The target is the bacterial (dimethylallyl)adenosine tRNA methylthiotransferase MiaB, possibly just one domain of it.

Target sequence: MRRNYDTSFYRNLINKIIAAVEDVAIGIDVMVGFPGEGTNEFNNTVRFLESLPVAYIHIFPYSERPNTAAANIHPKINVKTKKERALFLKKINELKRMQFARRFLGKELFVLVENTKDKKTRLLKGVSQNYLPVLLENCDQSFVNKIVAVRVQKLEEGKLYGKIVS

Starting minibinder sequence: MFYVLHIYPGSSSFPPYPESKIKVKVKRPFKPREVTITADGDDFDPSDDLPDAIVEEILEAVEELKRS

Co-folded model of the target and the binder:
Amino acid sequence: MRRNYDTSFYRNLINKIIAAVEDVAIGIDVMVGFPGEGTNEFNNTVRFLESLPVAYIHIFPYSERPNTAAANIHPKINVKTKKERALFLKKINELKRMQFARRFLGKELFVLVENTKDKKTRLLKGVSQNYLPVLLENCDQSFVNKIVAVRVQKLEEGKLYGKIVS
Amino acid sequence: MFYVLHIYPGSSSFPPYPESKIKVKVKRPFKPREVTITADGDDFDPSDDLPDAIVEEILEAVEELKRS
């Protein structure tokens, strides 16, 4: 038990961090397709992740090391199942990222303006202090590499839009 | 000031695997500077409140990042 932390431990830790660090964005790594991950174990992981107040999830597939004890105890998960589980968790991540972004509608963020444009909208991109990507509606090249105050205007098709406020 | 934390759990499921370390990366806005906290459960008495200890290290990391 001391070497393998359970979901109750991580939930407790995350809640304590949120209470202690105001306006924190928390992300968590999640492994899929590990030996012994059956349907029940995966469903438990899904329910756990859905309950967590995290801003995003980073999903990575299990990569087997030679002659590990886990590899000898449990059968391998086939590649198709691993892919399906990863895709399912990616959808959960999209919902969490959208929920986190929605919290900032109508608010101001500090945004570092990047020297790249969104392919569809042709708007300059920026990244906020809490790592939210923002498309900048009233921004020209003179702002590139500057940190600007931005009022978040809308969230459309999973993208935040904002205007520089001065 | 906003901070981004990334938690690297030793296992996301049951049963246990040999990963016993908890890593937390604390990142400040707009700079690629970060502080990494590693908590090894094997170095702690089971009765210790490891989450409280990790939170105190996170708060120290936040203060360090403010000064840099």

Every structure and effect described here is computed, and none has been confirmed by experiment.

K25T makes the binder's predicted binding to the target far worse. K25 sits on the binder's second strand and has no steady contact with the target, yet with threonine there the mutant no longer settles into a reliable pose. The contacts do not explain this. The starting design remains the parent.

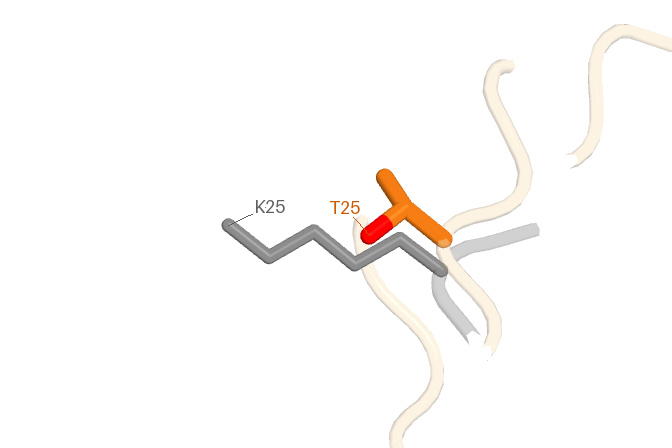
K25T, with no target residue near enough to draw; in the close-ups the old side chain is gray, the new one orange and target residues blue. Each close-up shows one of several predicted models, with close polar atoms joined by dashes; a bond that most other predictions lack is treated as absent in the text.

The F2S mutant is built from the same parent and is predicted to be a much weaker binder. F2 lies just ahead of the binder's first strand, where its ring packs against target D23, F104, Q129 and N130. Serine is small and polar and offers little of that surface, and the mutant's placement on the target becomes uncertain. The ring probably anchors this end of the binder, and the parent keeps it.

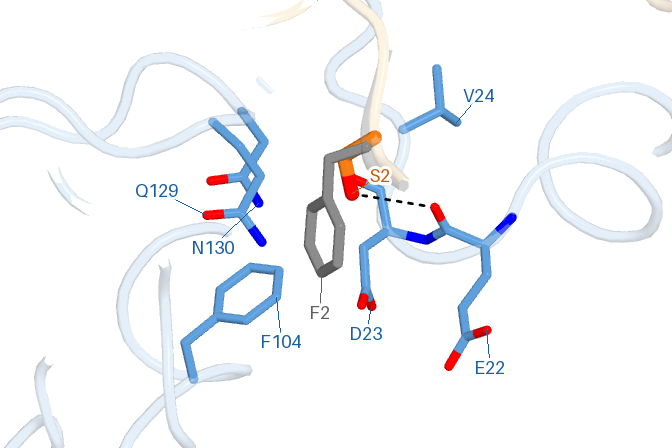
F2S, shown with target E22, D23, V24, F104, Q129 and N130.

The mutation is K31F, and the modelled hold on the target is far looser. Binder K31 is a loop residue with no lasting target contact. Phenylalanine replaces its flexible, charged side chain with a hydrophobic ring, and no dependable pose emerges. With no direct contact to lose, the cause is unclear. The mutation is dropped.

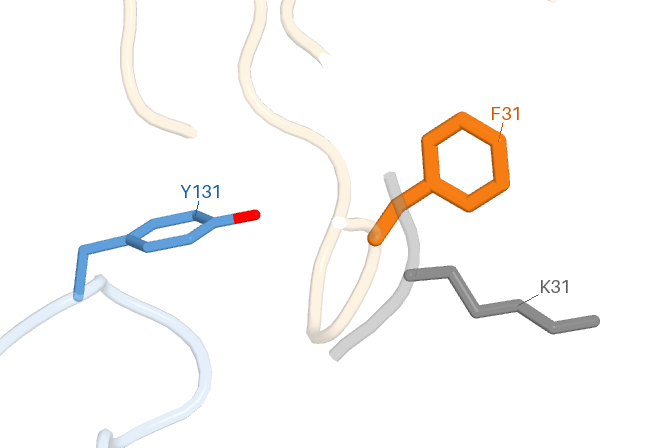
K31F beside target Y131.

Carrying K27R, the predicted complex appears much less stable than the parent's. At this position on the binder's second strand, lysine and arginine both only graze target Y131, and the positive charge is preserved. The visible changes are elsewhere: binder Y17 comes away from target F34, and binder I22 from target Y5. Nothing at the mutated site accounts for so large a drop from so conservative a swap. K27 stays.

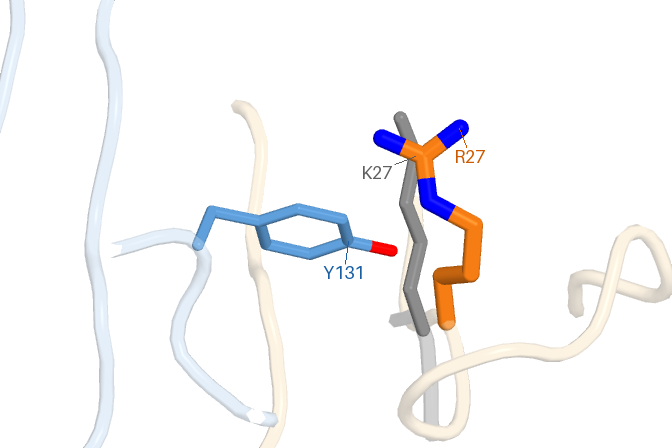
K27R beside target Y131.

With F30V, the binder is expected to bind the target far worse. F30 projects from a binder loop into a largely hydrophobic patch made of target F110, V111, L112, S128, Q129 and I147. Valine is also hydrophobic but much shorter, and the mutant has no convincing pose. The patch likely needs the reach and area of a ring, although K25T and K31F suggest that this parent's pose is easily upset in any case. F30 is retained.

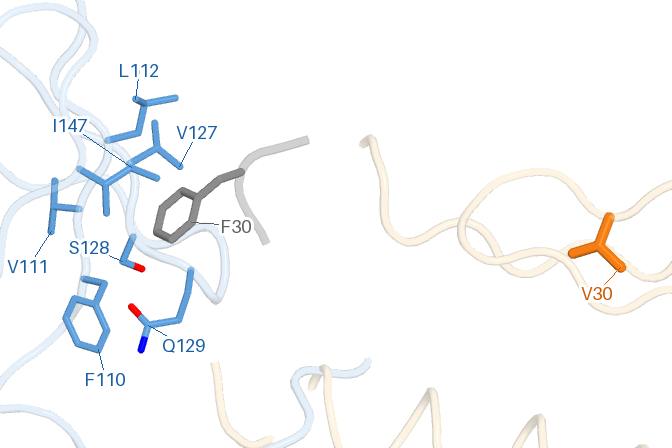
F30V, with the mutant laid onto the parent's pose, among target F110, V111, L112, V127, S128, Q129 and I147.

Made from the starting design, the G41R mutant is the stronger binder in the prediction. In the parent, the backbone of this binder loop glycine hydrogen-bonds to target Y5. Arginine instead packs against target F9, and the pose shifts. Binder V4 loses target N130, binder Y17 loses target F34, and binder I22 loses target Y5. The last two contacts also vanish with K27R, so their loss alone says little about the outcome.

The gain may come from having a side chain to lay against the target, or from restraining a loop that glycine leaves flexible. The G41R mutant becomes the parent.

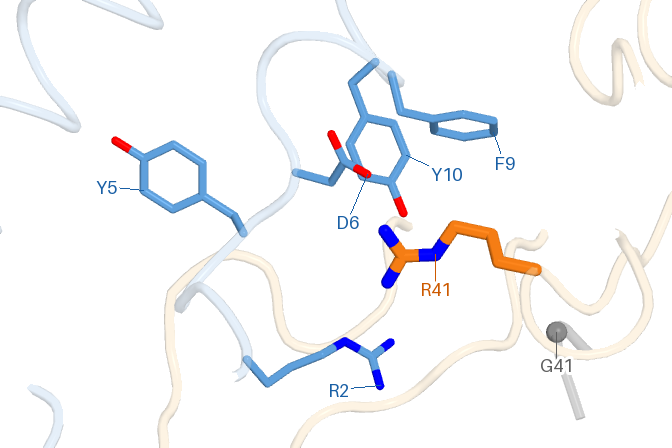
G41R, shown with target R2, Y5, D6, F9 and Y10.

The next change is P18F, and its computed effect is a looser hold on the target. P18, in the loop after the binder's first strand, makes no steady target contact. F18 packs against target D6, T7 and Y10 and forms a backbone hydrogen bond to target N4. However, the pose shifts, and V55 on the binder's helix loses target I17. Making room for the ring may pull the binder away from a better fit elsewhere, so the added contacts bring no net benefit. The parent is unchanged.

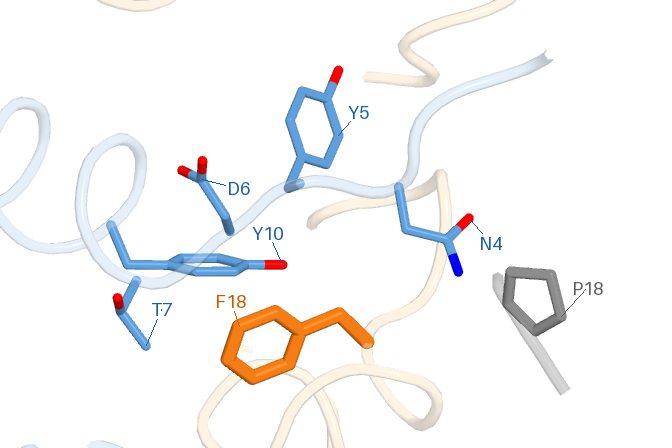
P18F, with the parent laid onto the new pose, near target N4, Y5, D6, T7 and Y10.

With P9M in place, the modelled complex appears about as stable as the parent's. P9 closes the binder's first strand and packs against target Y10 and I28. The longer methionine keeps Y10 and reaches target F48 instead of I28, while binder L59 loses target A20. This looks like an even exchange of hydrophobic contacts, and it is not carried forward.

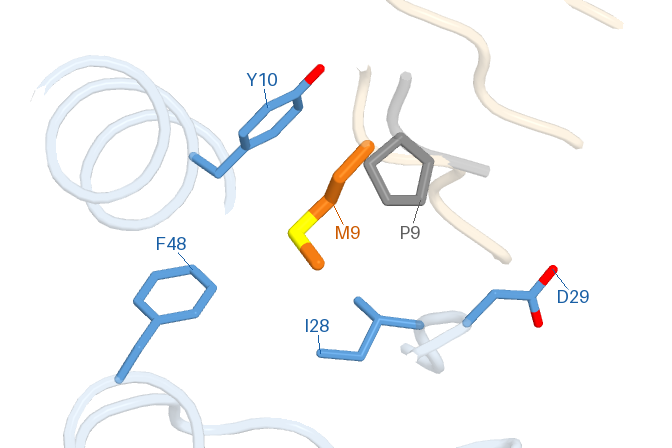
P9M among target Y10, I28, D29 and F48.

R41P leaves the binder's predicted binding essentially unchanged. Where arginine packs against target F9, proline packs against target Y5. The pose shifts, and binder I22 moves from target Y10 to target Y5. Since proline does about as well as arginine, the advantage over glycine probably does not depend on a positive charge. Both residues supply a side chain for packing and both restrict the backbone more than glycine does. R41 stays in the parent.

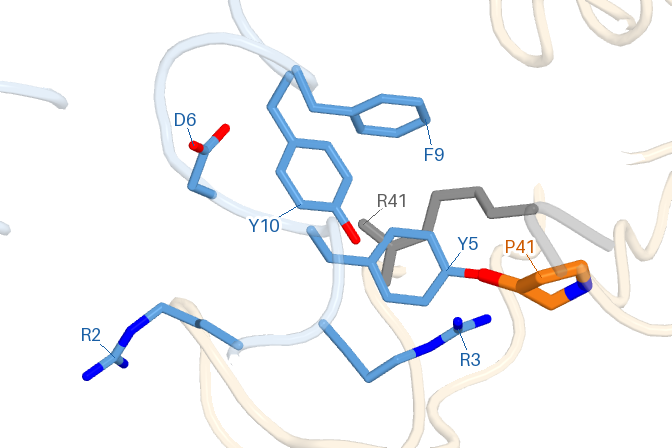
R41P, shown with target R2, R3, Y5, D6, F9 and Y10.

The D42E mutant, built from that parent, is predicted to be neither stronger nor weaker. The mutation lengthens an acidic side chain in the same binder loop by one methylene. Neither aspartate nor glutamate holds a steady contact with the target, which fits the lack of an effect. D42 is kept.

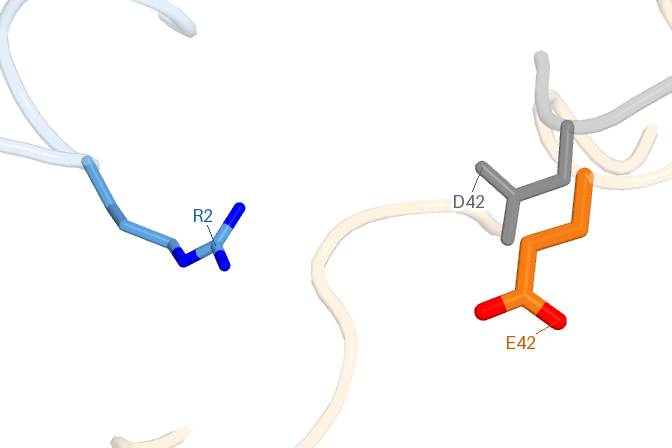
D42E near target R2.

For L5M, the computed grip on the target is neither tighter nor looser. Binder L5 is in the middle of the first strand, where its backbone hydrogen-bonds to the backbones of target A25 and G27, pairing the two strands as in a β-sheet. Its side chain packs against target I17 and V24. Methionine preserves all of this and also reaches target V21. The extra reach brings no evident reward, and the mutation is not adopted.

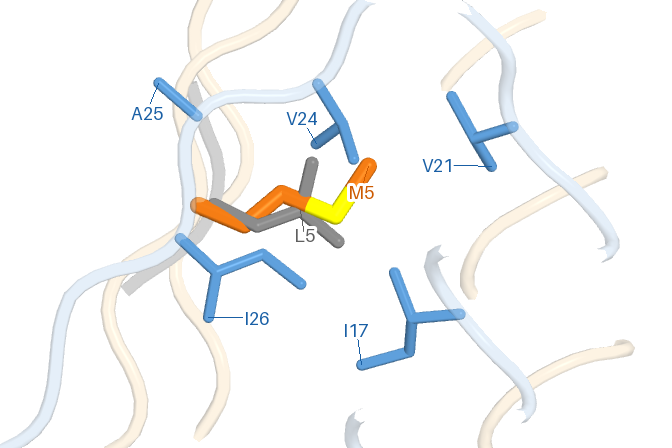
L5M among target I17, V21, V24, A25 and I26.

Carrying P51R, the complex is modelled as about equal in stability to the parent's. P51 lies near the start of the binder's helix and rests on F9, L13 and K16 of a target helix. Arginine keeps these contacts, presumably through the aliphatic part of its side chain, and adds target N12, while binder V55 loses target I17. The gain and the loss may offset each other. The parent keeps proline.

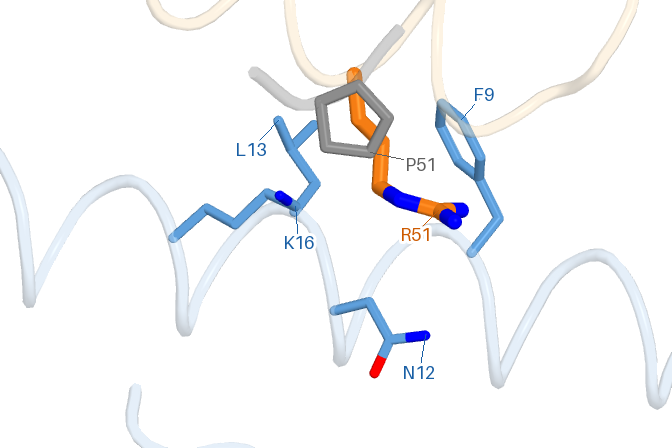
P51R against target F9, N12, L13 and K16.

S13G makes no real difference to how well the binder is predicted to bind. S13, in the loop after the binder's first strand, packs against target F34. Glycine has no side chain and makes no steady contact, so the small serine contact seems to contribute little. The mutation is set aside.

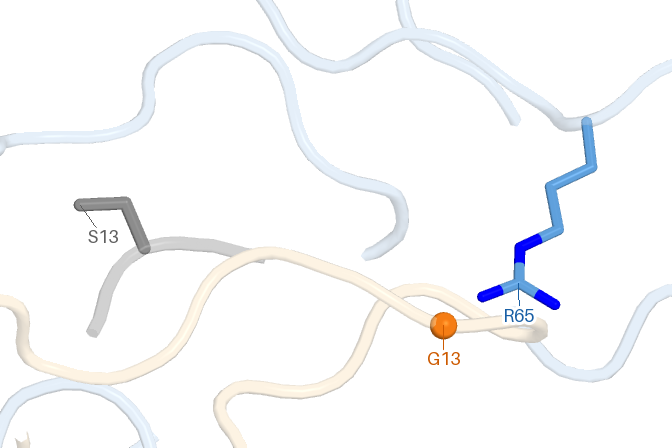
S13G, with the parent laid onto the new pose, near target R65.

Built from the parent, the S12Y mutant is expected to bind with about the same strength. Binder S12, in the same loop, has no persistent target contact. Tyrosine only brushes target V30 and M31, and binder Y17 picks up target A70. These peripheral touches probably bury too little surface to matter. S12 stays.

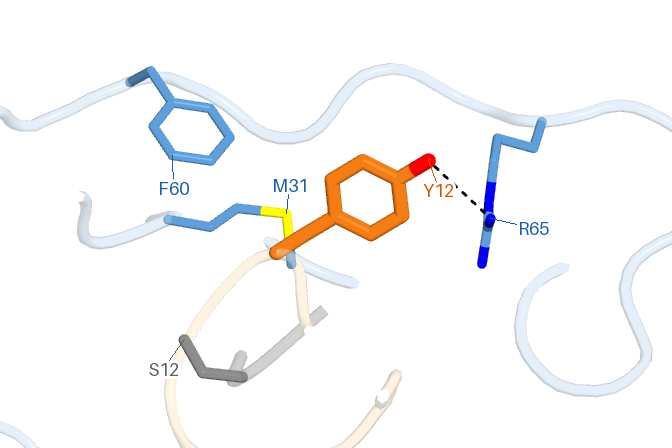
S12Y, with the parent laid onto the new pose, near target M31, F60 and R65.

The change Y3K has a predicted hold on the target much like the parent's. Y3 opens the binder's first strand and shares a backbone hydrogen bond with target A25. Lysine is only in slight contact with A25, and binder H6 loses its packing against target I28. The design tolerates this, which suggests that the ring at position 3 matters far less than the one at position 2. The mutation is not kept.

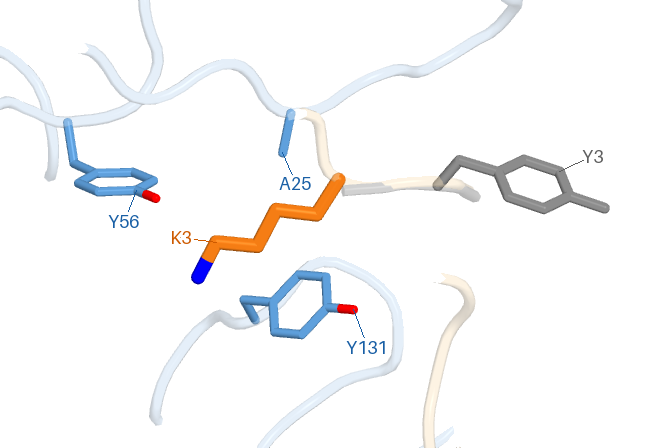
Y3K, shown with target A25, Y56 and Y131.

With S20W, the computed complex appears less stable than the parent's. Binder S20 is a loop residue without a steady target contact, and tryptophan there packs against target F9. The contacts alone do not explain the decline. One possibility is crowding, since binder R41 and P51 already rest on F9. As with P18F, an aromatic ring added to this part of the loop gains contact but fares worse, and it is dropped.

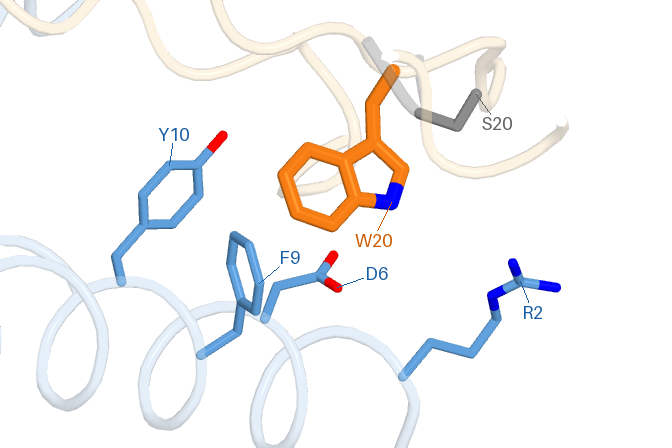
S20W near target R2, D6, F9 and Y10.

P18Q leaves the binder's expected affinity about where it is. Like proline, glutamine at this loop position makes no steady contact with the target. Proline itself therefore seems dispensable, and the decline with P18F more likely comes from the ring and the accompanying shift in pose. The parent is unchanged.

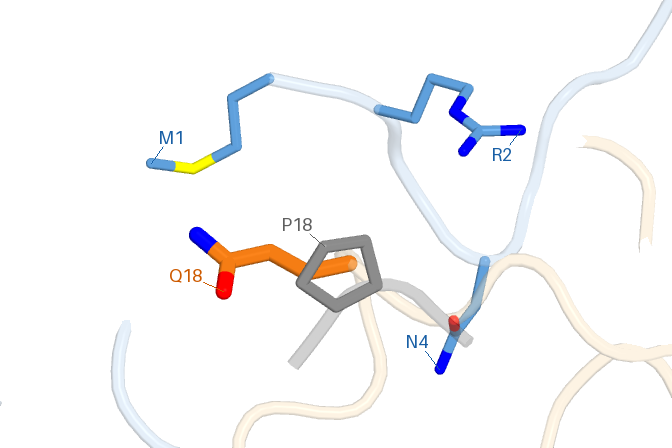
P18Q near target M1, R2 and N4.

The L5V mutant is built from the parent and is predicted to be the stronger binder. Valine packs against target I17 and V24 just as leucine does, and keeps the backbone hydrogen bonds to target A25 and G27, so the contacts do not distinguish the two. Valine is β-branched and favors a strand conformation more than leucine or methionine does. It may therefore steady the strand pairing or fit more compactly between the chains, which would also agree with the neutral result for the longer methionine. L5V is carried forward.

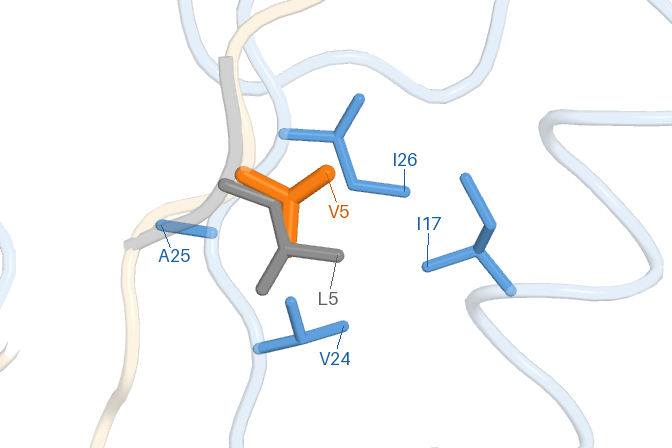
L5V among target I17, V24, A25 and I26.

The best design overall is L5V+G41R. Its predicted binding is far better than the starting design's, and its interface is modelled with confidence.

Final sequence: MFYVVHIYPGSSSFPPYPESKIKVKVKRPFKPREVTITADRDDFDPSDDLPDAIVEEILEAVEELKRS

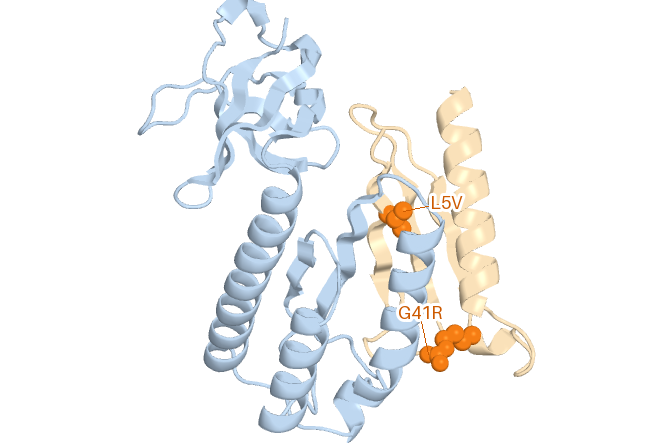
The whole final complex, with the target in pale blue, the binder in pale orange and the side chains changed by L5V+G41R as orange spheres.

The predictions favor a binder that pairs a strand with the target's own. In the final design, the backbones of binder Y3, V5 and I7 hydrogen-bond along target D23, A25, G27 and D29. Position 5 does best with compact, β-branched valine among the residues tried. Binder I7 packs against target Y10, I14 and I28, and binder H6 hydrogen-bonds to target D29 and Y56, though neither position is tested by mutation. Large aromatic side chains are favored at two anchors: binder F2 by target F104, Q129 and N130, and binder F30 in the patch around target F110, L112 and I147.

The binder's helix covers the target helix from F9 to A20 with hydrophobic L50, P51, I54, V55, I58 and L59, while acidic binder D49 and D52 form salt bridges with target K16. Of these positions only 51 is varied, and it accepts arginine. At binder position 41, a side chain that packs near target Y5 or F9 is favored over glycine. R41 also forms a salt bridge with target D6 in the final model, but proline does comparably without a charge.

The predictions disfavor shrinking either phenylalanine anchor and adding bulky rings at binder positions 18 or 20, even though those rings make new contacts. They also disfavor K25T, K27R and K31F, at least in the starting design and for reasons the contacts leave open. The substitutions tried at binder positions 3, 9, 12, 13 and 42 are tolerated but offer no predicted gain.